Let's begin with the surface that the binder covers. Our target is a DUF4265 domain-containing protein, and the site is a patch of strands with hydrophobic side chains, exposed backbone groups and charged residues around the rim.

Here is the target sequence: MTGSAQPNPPSPRNPVGNPVLIFLPGCPDCDLTCDPLLAQPSGGDTYRILEVPTESATVGIDDLVIALESDAVLEFVAVIERRCLASFSFHLPGWINRDRFLDQLATTGVASNEVRHRVFMCNASSEEQVHALCDLLNEFRVSARLCDHVTQHWHALSA

And here is our starting design, a 79-residue minibinder: MSEKEKLFRKLQKILQRYVEKGDSEALELVKILAKIARAKSKEEREEIKREHREEIERYAEKVKSDKELYEILKKFLEE

This is the structural model for those sequences.
């Protein structure tokens, strides 16, 4: 039954240590640094992003990135493996039932971050998730901005 | 933000396209440029440039036909 011949199995639960914070340099509207992102060390200078960014589409959840230490702070350098395809930014109007919307949002599979009351950033990691979220926003008549992570261009989406 | 940081961000965005196409030299360059952008003194910046001079010059020649990248890279390195 358990006669495995793997004397040194990998340790997927904690491959390189505890999560760390990575700063995205150059938040344009901040006199302060942008909110840092939790990331899982993945070996060497590489890290896996664990959070949906609050304002930026430079990186997204599950991306593998390079970050380098500067003055005891890890700063983002480059994306080396994109897992996140798109970011959506939107405000949920007050007449929409927040709990009902959130239940439907959960069915899309996107990762979400309510950065302020009724203000959301969402990361979609597949074309199916992009379409599902677009359909949901249209159904609720919520306008949004969409950023394709490859082109880094934000577009308005009218509902 | 400073002019140097603005130039680094432009380089970072342009070089990101090369990195995504598998250009490992572009990845090494953006790491070097990040170190230069974060250096605390002109002396430190010049030391980093000297240490990586051959690699920087080789890559600049490789991408000389990309006028936008080449001109921004040149301007950044003069800062």
């Amino acid at each position: 039954m358990t006669g495995s011949a793997q004397p040194n199995p990998p340790s997927p639960r904690n491959p390189v240590g505890n999560p760390v914070l990575i700063f995205l340099p150059g938040c344009p509207d901040c006199d302060l640094t942008c909110d840092p992102l939790l990331a899982q060390p993945s070996g060497g200078d590489t890290y896996r992003i664990l959070e949906v960014p609050t304002e930026s589409a430079t990186v997204g959840i599950d991306d593998l990135v390079i970050a380098l230490e500067s003055d005891a702070v890890l700063e983002f350098v480059a994306v080396i493996e994109r897992r996140c395809l798109a970011s959506f930014s939107f405000h949920l109007p007050g007449w929409i039932n927040r709990d009902r919307f959130l239940d439907q949002l959960a069915t899309t599979g996107v990762a979400s971050n309510e950065v302020r009351h009724r203000v959301f950033m969402c990361n979609a990691s597949s074309e199916e998730q992009v379409h599902a979220l677009c359909d949901l926003l249209n159904e609720f008549r919520v306008s949004a901005r969409l950023c394709d992570h490859v082109t880094q261009h934000w577009h308005a989406l009218s509902a | 933000m400073s002019e140097k940081e603005k130039l680094f961000r432009k380089l970072q965005k342009i070089l990101q396209r090369y990195v995504e196409k598998g250009d490992s030299e572009a990845l090494e360059l953006v790491k070097i440029l990040a170190k230069i952008a974060r250096a605390k003194s002109k002396e430190e910046r010049e030391e980093i440039k000297r240490e990586h001079r051959e690699e920087i010059e080789r890559y600049a020649e490789k991408v000389k036909s990309d006028k936008e990248l080449y001109e921004i890279l040149k301007k950044f390195l003069e800062e």

From the binder's first helix, Arg9 hydrogen-bonds to the target backbone at Pro25 and Gly26, Gln12 does so at Val77, and Gln16 at Val79, while Glu20 forms a salt bridge with target Arg82. From the second helix, Leu27 rests on target Ile80, Val30 on target Val77, and Lys31 on target Ile66 and Leu68. Binder Arg38 and Lys40 pair with target Glu75 and Asp71, respectively.

Each candidate is made by mutating the running best binder and is then compared with it. All the structures and outcomes are computed predictions, and none has been checked by experiment.

## Candidate 1: L27Q

We start with L27Q, and predicted binding is greatly reduced. Binder Leu27 lies against target Ile80, but with glutamine there, the binder has no reliable placement. A polar amide probably makes a poor partner for that hydrocarbon side chain. We keep the starting design.

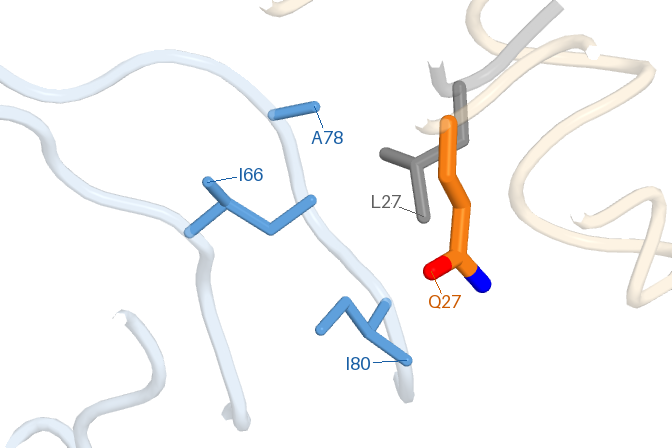
L27Q is shown with the old side chain in gray, the new one in orange, and target Ile66, Ala78 and Ile80 in blue. These views use one predicted model apiece and draw its polar contacts as dashes; only those that persist from model to model count as bonds in the text.

## Candidate 2: R17A

R17A leaves predicted binding essentially unchanged. At this position on the first helix, neither arginine nor alanine keeps a contact with the target, which may be why so much side chain can go at no clear cost. Arg17 stays.

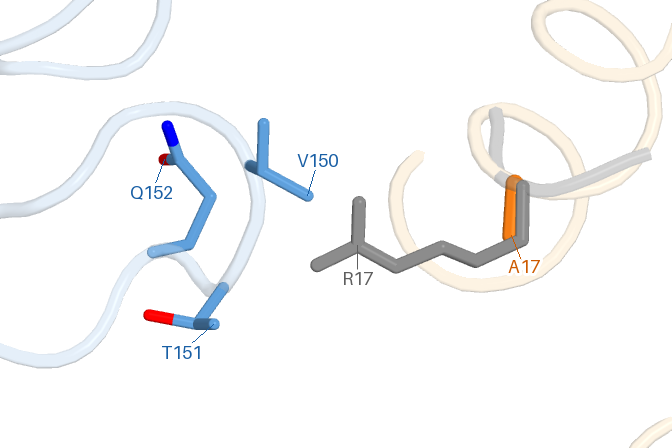
Here is R17A with target Val150, Thr151 and Gln152.

## Candidate 3: Q12K, E20Q and K31N

Together, Q12K, E20Q and K31N give a large predicted loss. The original residues supply a hydrogen bond to the backbone of target Val77, a salt bridge to Arg82, and packing against Ile66 and Leu68. With all three replaced, the binder's position becomes uncertain, and we cannot say which mutation is responsible.

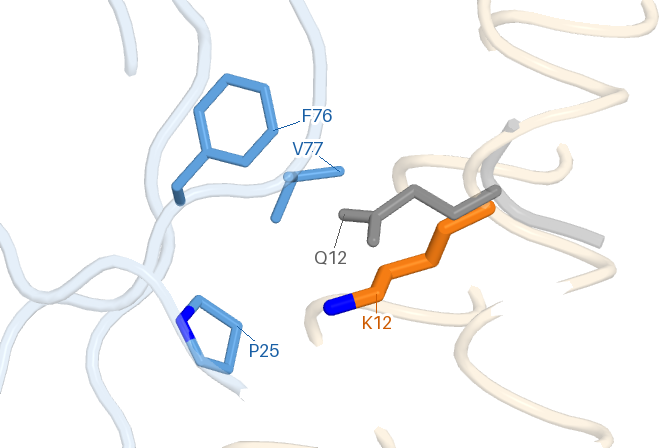
Q12K is laid onto the earlier design's pose, with target Pro25, Phe76 and Val77.

## Candidate 4: Q12F, L27F and K31W

Next come Q12F, L27F and K31W, and this candidate is a much poorer predicted binder, with no convincing arrangement on the target. Phenylalanine's side chain cannot replace the hydrogen bond from binder Gln12 to target Val77, and the other two rings may crowd target Ile80, Ile66 and Leu68. Any of these could contribute.

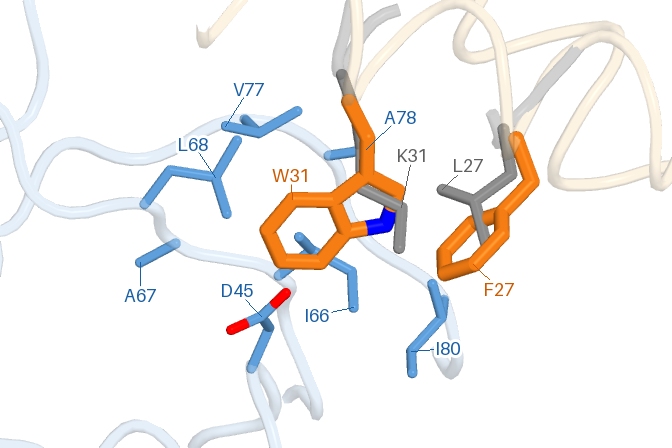
K31W and L27F are overlaid on the earlier pose, with target residues including Ile66, Leu68 and Ile80.

## Candidate 5: L7E, V30I and K31M

With L7E, V30I and K31M, predicted binding is improved. On the second helix, Ile30 keeps valine's contact with target Val77 and also reaches Ala78. Binder Met31 touches target Ile66, where lysine touches both Ile66 and Leu68. Position 7, on the first helix, has no lasting contact before or after.

The whole binder also shifts. Its Ala34 now meets target Val77, its Arg38 hydrogen-bonds to the backbone of target Phe76, and its Glu5 comes near the like-charged target Glu75. A snugger hydrophobic fit may explain the gain, though we cannot credit any one mutation. All three go forward in the new running best.

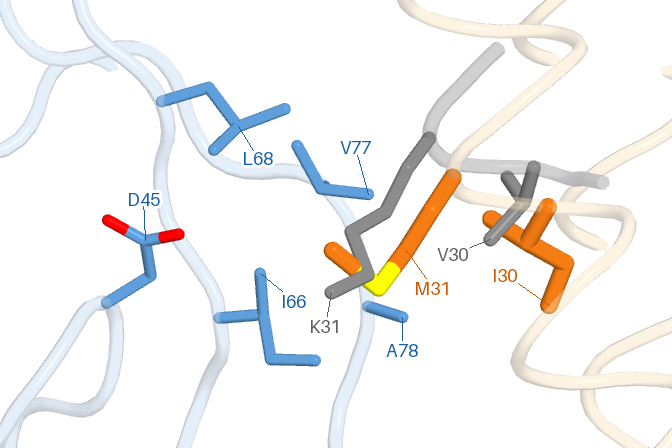
K31M and V30I appear with target Asp45, Ile66, Leu68, Val77 and Ala78.

## Candidate 6: I30L

I30L brings a large predicted loss. Binder Ile30 sits against target Val77 and Ala78, whereas the leucine version cannot be placed with confidence. These side chains have the same atoms and differ in where they branch, so shape seems to matter here beyond hydrophobicity. Notice that isoleucine and the original valine both branch right next to the backbone.

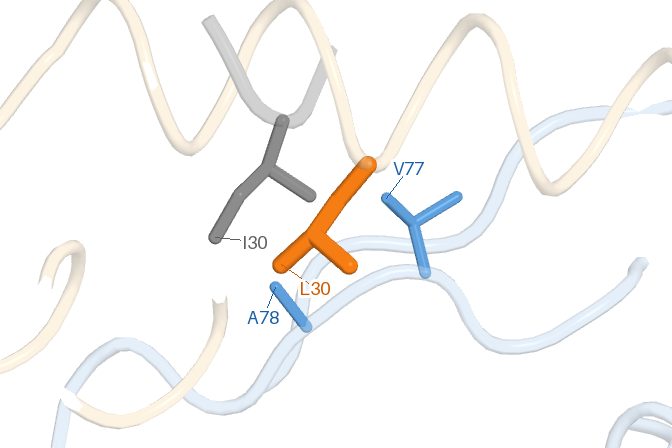
This is I30L with target Val77 and Ala78.

## Candidate 7: F8Y

F8Y reduces predicted binding sharply. Phe8, on the first helix, only grazes target Val77, and tyrosine holds no steady contact. Elsewhere, binder Arg38 loses its hydrogen bond to the backbone of target Phe76, and binder Glu5 is no longer close to target Glu75. The added hydroxyl may disturb how the helices sit, but the local contacts hardly explain so large an effect.

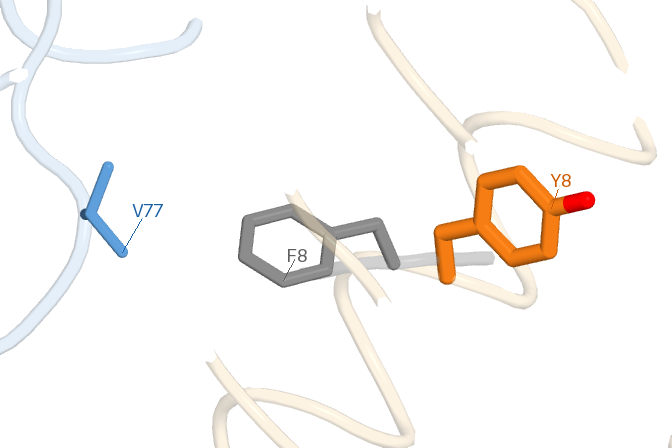
F8Y is drawn with target Val77.

## Candidate 8: E20L

E20L makes a far poorer predicted binder. Glu20, on the first helix, both leans on target Arg82 and pairs with its positive charge. With leucine, no dependable bound structure emerges, which suggests that hydrocarbon alone cannot stand in for the salt bridge.

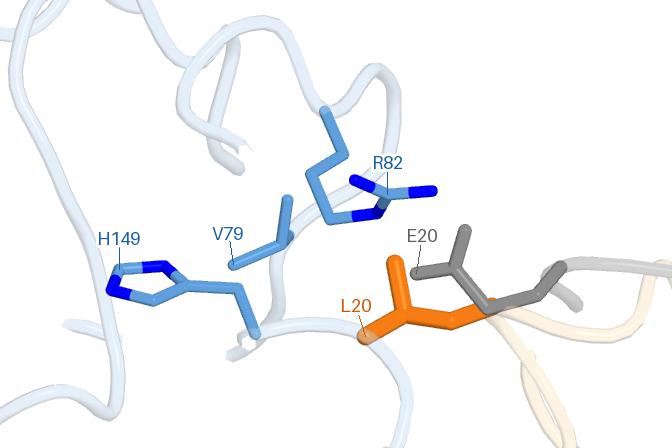
Here we see E20L with target Val79, Arg82 and His149.

## Candidate 9: R9W

Now R9W, which gives a predicted gain. In the running best, Arg9 on the first helix touches target Pro25 and hydrogen-bonds to the backbone of Phe76. Tryptophan gives up that bond and packs against both residues. Its broad ring plausibly suits the proline and phenylalanine well enough to repay the trade. We carry Trp9 forward.

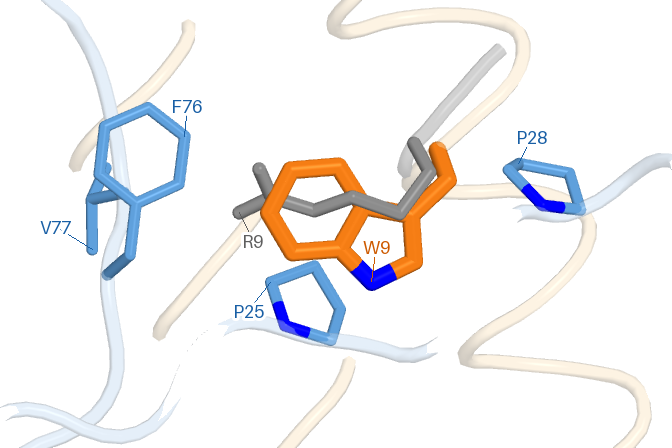
R9W is shown with target Pro25, Pro28, Phe76 and Val77.

## Candidate 10: E20D

E20D makes a better predicted binder. Aspartate, like glutamate, touches target Arg82 and forms a salt bridge with it, so the contacts alone do not explain the difference. Perhaps the shorter side chain gives up less freedom on pairing. Set beside the leucine result, this points to a preference for negative charge here. Asp20 joins the running best.

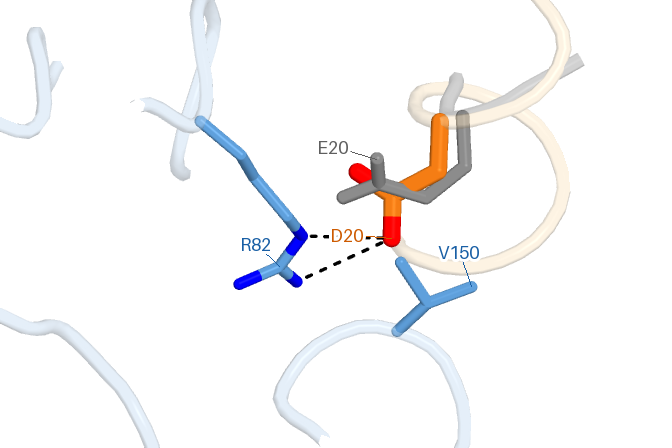
E20D appears with target Arg82 and Val150.

## Candidate 11: M31I

After M31I, predicted binding is about the same. Methionine and isoleucine both lie against target Ile66, so a flexible chain and a branched one apparently serve similarly at this spot on the second helix. We keep Met31.

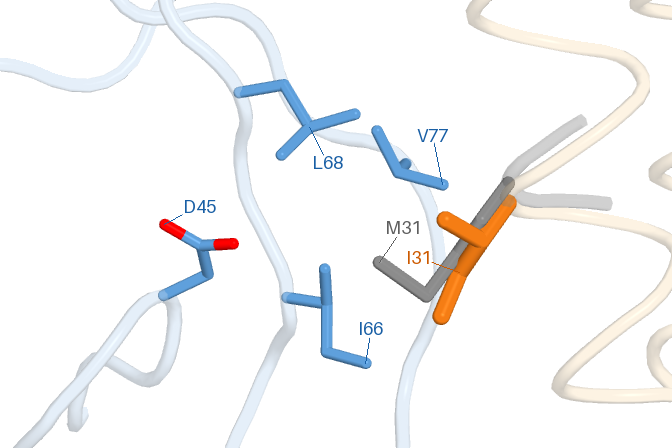
This view shows M31I with target Asp45, Ile66, Leu68 and Val77.

## Candidate 12: Q16K

Q16K produces a steep predicted loss. Gln16, on the first helix, rests against target Val79 and hydrogen-bonds to its backbone, while the lysine variant finds no well-defined position. An amide can both donate and accept hydrogen bonds, but lysine can only donate, and its charge may be unwelcome near target Arg82.

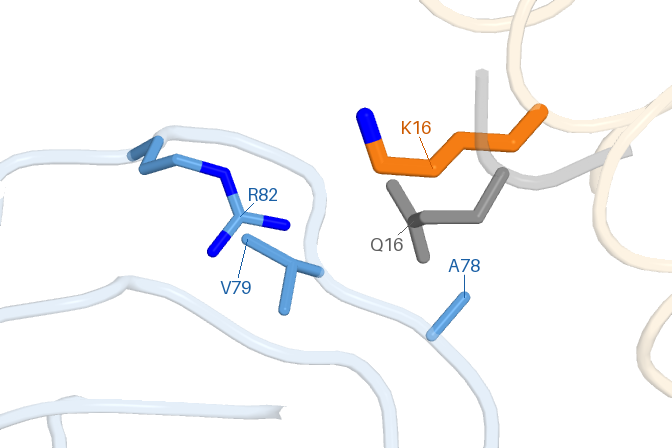
Here is Q16K with target Ala78, Val79 and Arg82.

## Candidate 13: K10Y

K10Y makes no real difference to predicted binding. Although it is next door to binder Trp9, position 10 has no persistent target contact as either lysine or tyrosine. An aromatic ring presumably needs a surface to lie on before it can help. Lys10 remains.

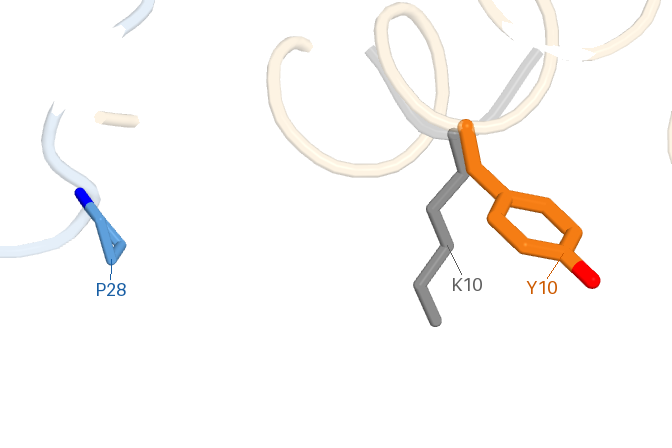
K10Y is drawn with target Pro28.

## Candidate 14: M31R

With M31R, predicted binding is effectively unchanged. Arginine keeps the contact with target Ile66 and adds a salt bridge to Asp45. Meanwhile, binder Arg38 gains a hydrogen bond to the backbone of target Leu68 and stops packing against Glu75. The new polar bonds may only just repay the cost of taking those groups out of water. The running best retains methionine.

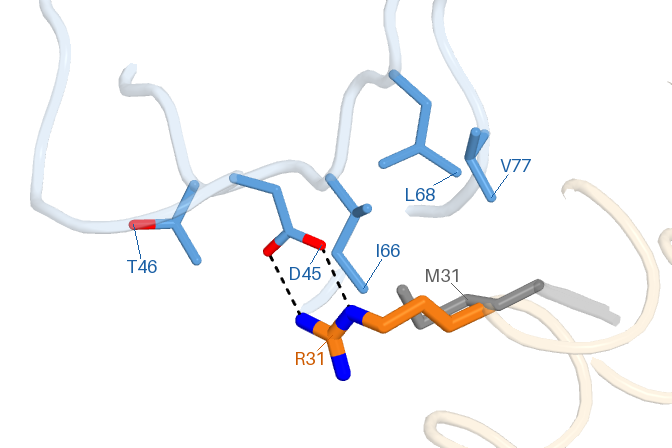
M31R appears with target Asp45, Thr46, Ile66, Leu68 and Val77.

## Candidate 15: V19K, D20G and I30V

Combining V19K, D20G and I30V greatly reduces predicted binding, and the bound arrangement becomes unclear. Lysine puts a charge where binder Val19 just brushes target Val79. Glycine removes the acid that pairs with target Arg82 and may loosen the helix. Valine trims the side chain that covers target Val77 and Ala78. Losing the acid is a reasonable suspect, given E20L, but this candidate does not isolate it.

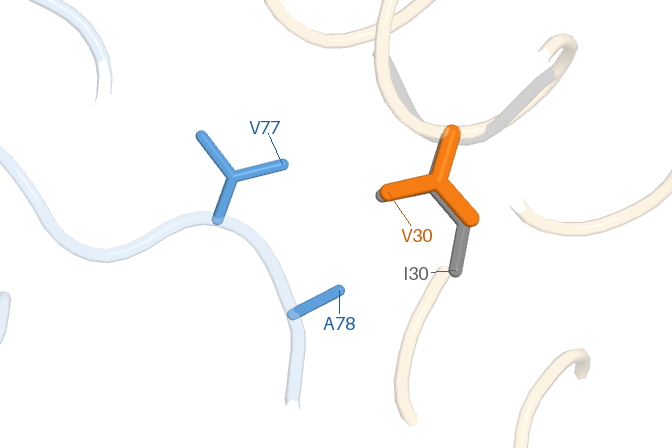
I30V is superimposed on the earlier design's pose, with target Val77 and Ala78.

## Candidate 16: Q16H

Q16H yields a much poorer predicted binder. In place of glutamine's hold on target Val79, we have a complex too uncertain to read. Histidine can also donate and accept hydrogen bonds, so that ability alone seems insufficient. Its rigid ring may lack the reach or angle to meet the target backbone.

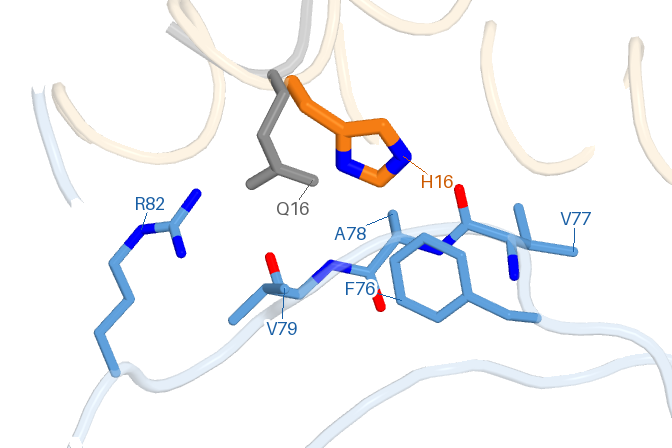
Q16H is laid onto the earlier pose, with target residues including Ala78, Val79 and Arg82.

## Candidate 17: Q16F

For Q16F, the predicted loss is large, and the binder has no trustworthy placement. Phenylalanine could offer target Val79 a hydrophobic surface, but its ring cannot reproduce glutamine's hydrogen bond. Taken with lysine and histidine, it suggests that this site depends on the particular size and geometry of glutamine.

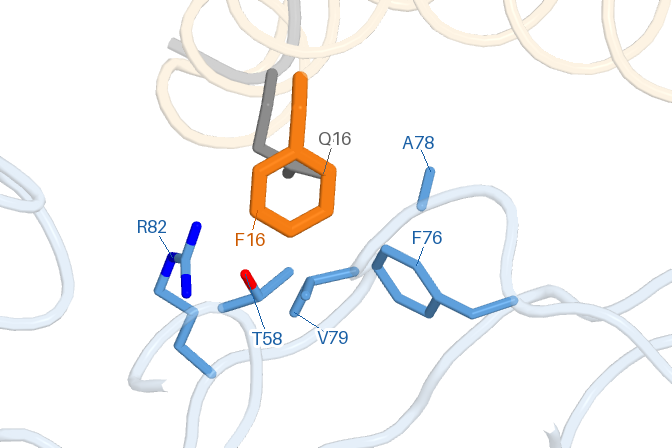
Q16F is overlaid on the earlier pose, with target Thr58, Phe76, Ala78, Val79 and Arg82.

## Candidate 18: L27Q

L27Q, now made in the current running best, strongly reduces predicted binding. This time we can read the contacts: glutamine touches target Ile66 and Ile80, just as leucine does. The partners do not explain the loss, but their chemistry may, since an amide gives up bonds to water that two isoleucine side chains cannot replace. Leu27 stays.

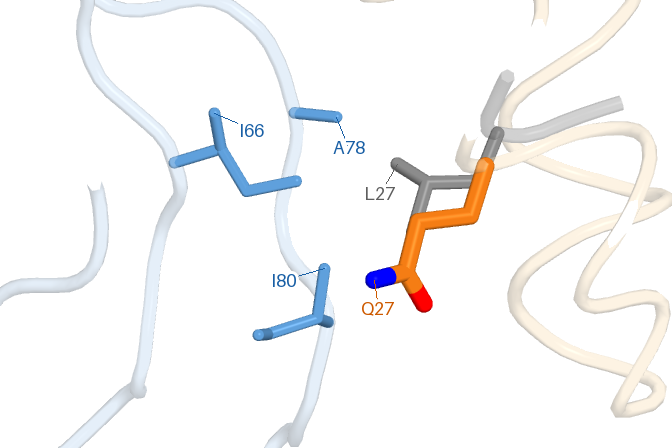
We see L27Q with target Ile66, Ala78 and Ile80.

## Candidate 19: M1F

M1F leaves predicted binding about where it is. In the binder's opening loop, Met1 touches target Gly26. Phenylalanine instead meets target Pro25, Pro28, Asp31 and Thr33, with a backbone hydrogen bond to Asp31. The extra contacts bring no clear benefit, perhaps because a flexible chain end is costly to hold still. We keep Met1.

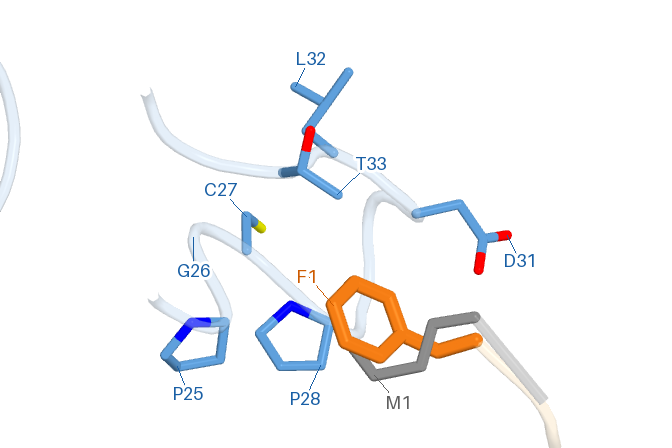
M1F is shown with target residues including Pro25, Gly26, Pro28, Asp31 and Thr33.

## The overall best

Candidate 10 is our overall best, carrying L7E, R9W, E20D, V30I and K31M. It is a far better predicted binder than the starting design, and its interface is modelled with confidence.

Here is its sequence: MSEKEKEFWKLQKILQRYVDKGDSEALELIMILAKIARAKSKEEREEIKREHREEIERYAEKVKSDKELYEILKKFLEE

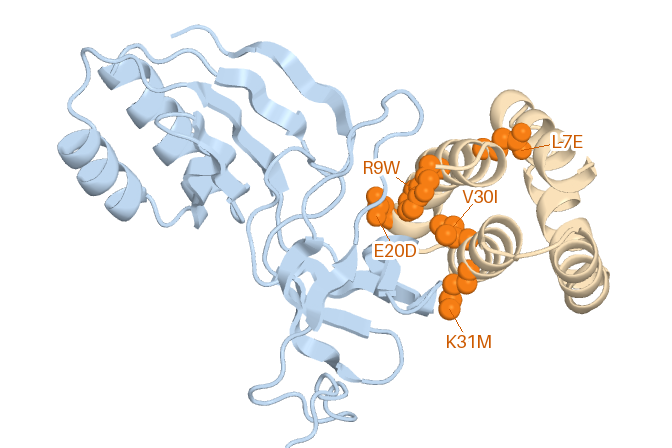
The whole final complex has the target in pale blue, the binder in pale orange, and the side chains that differ from the start as orange spheres.

So what does this target want from a binder? Along the first helix, the predictions favor tryptophan at 9 against target Pro25 and Phe76, glutamine at 16 for the backbone of target Val79, and an acid at 20, preferably aspartate, for target Arg82. Binder Gln12 keeps its bond to the backbone of target Val77, though it is never mutated alone.

Along the second helix, they favor leucine at 27 on target Ile66 and Ile80, and isoleucine at 30 on target Val77 and Ala78. Position 31 is more forgiving, with methionine, isoleucine and arginine all reaching target Ile66. At the rim, binder Arg38 and Lys40 pair with target Glu75 and Asp71, although neither is varied here.

The predictions argue against glutamine at binder position 27, leucine at 20 or 30, tyrosine at 8, and lysine, histidine or phenylalanine at 16, and they show little to gain from the mutations tried at 1, 10 and 17. What they favor overall is closely fitted hydrophobic side chains on the nonpolar patch, amides along the exposed backbone, and complementary charges at the edge.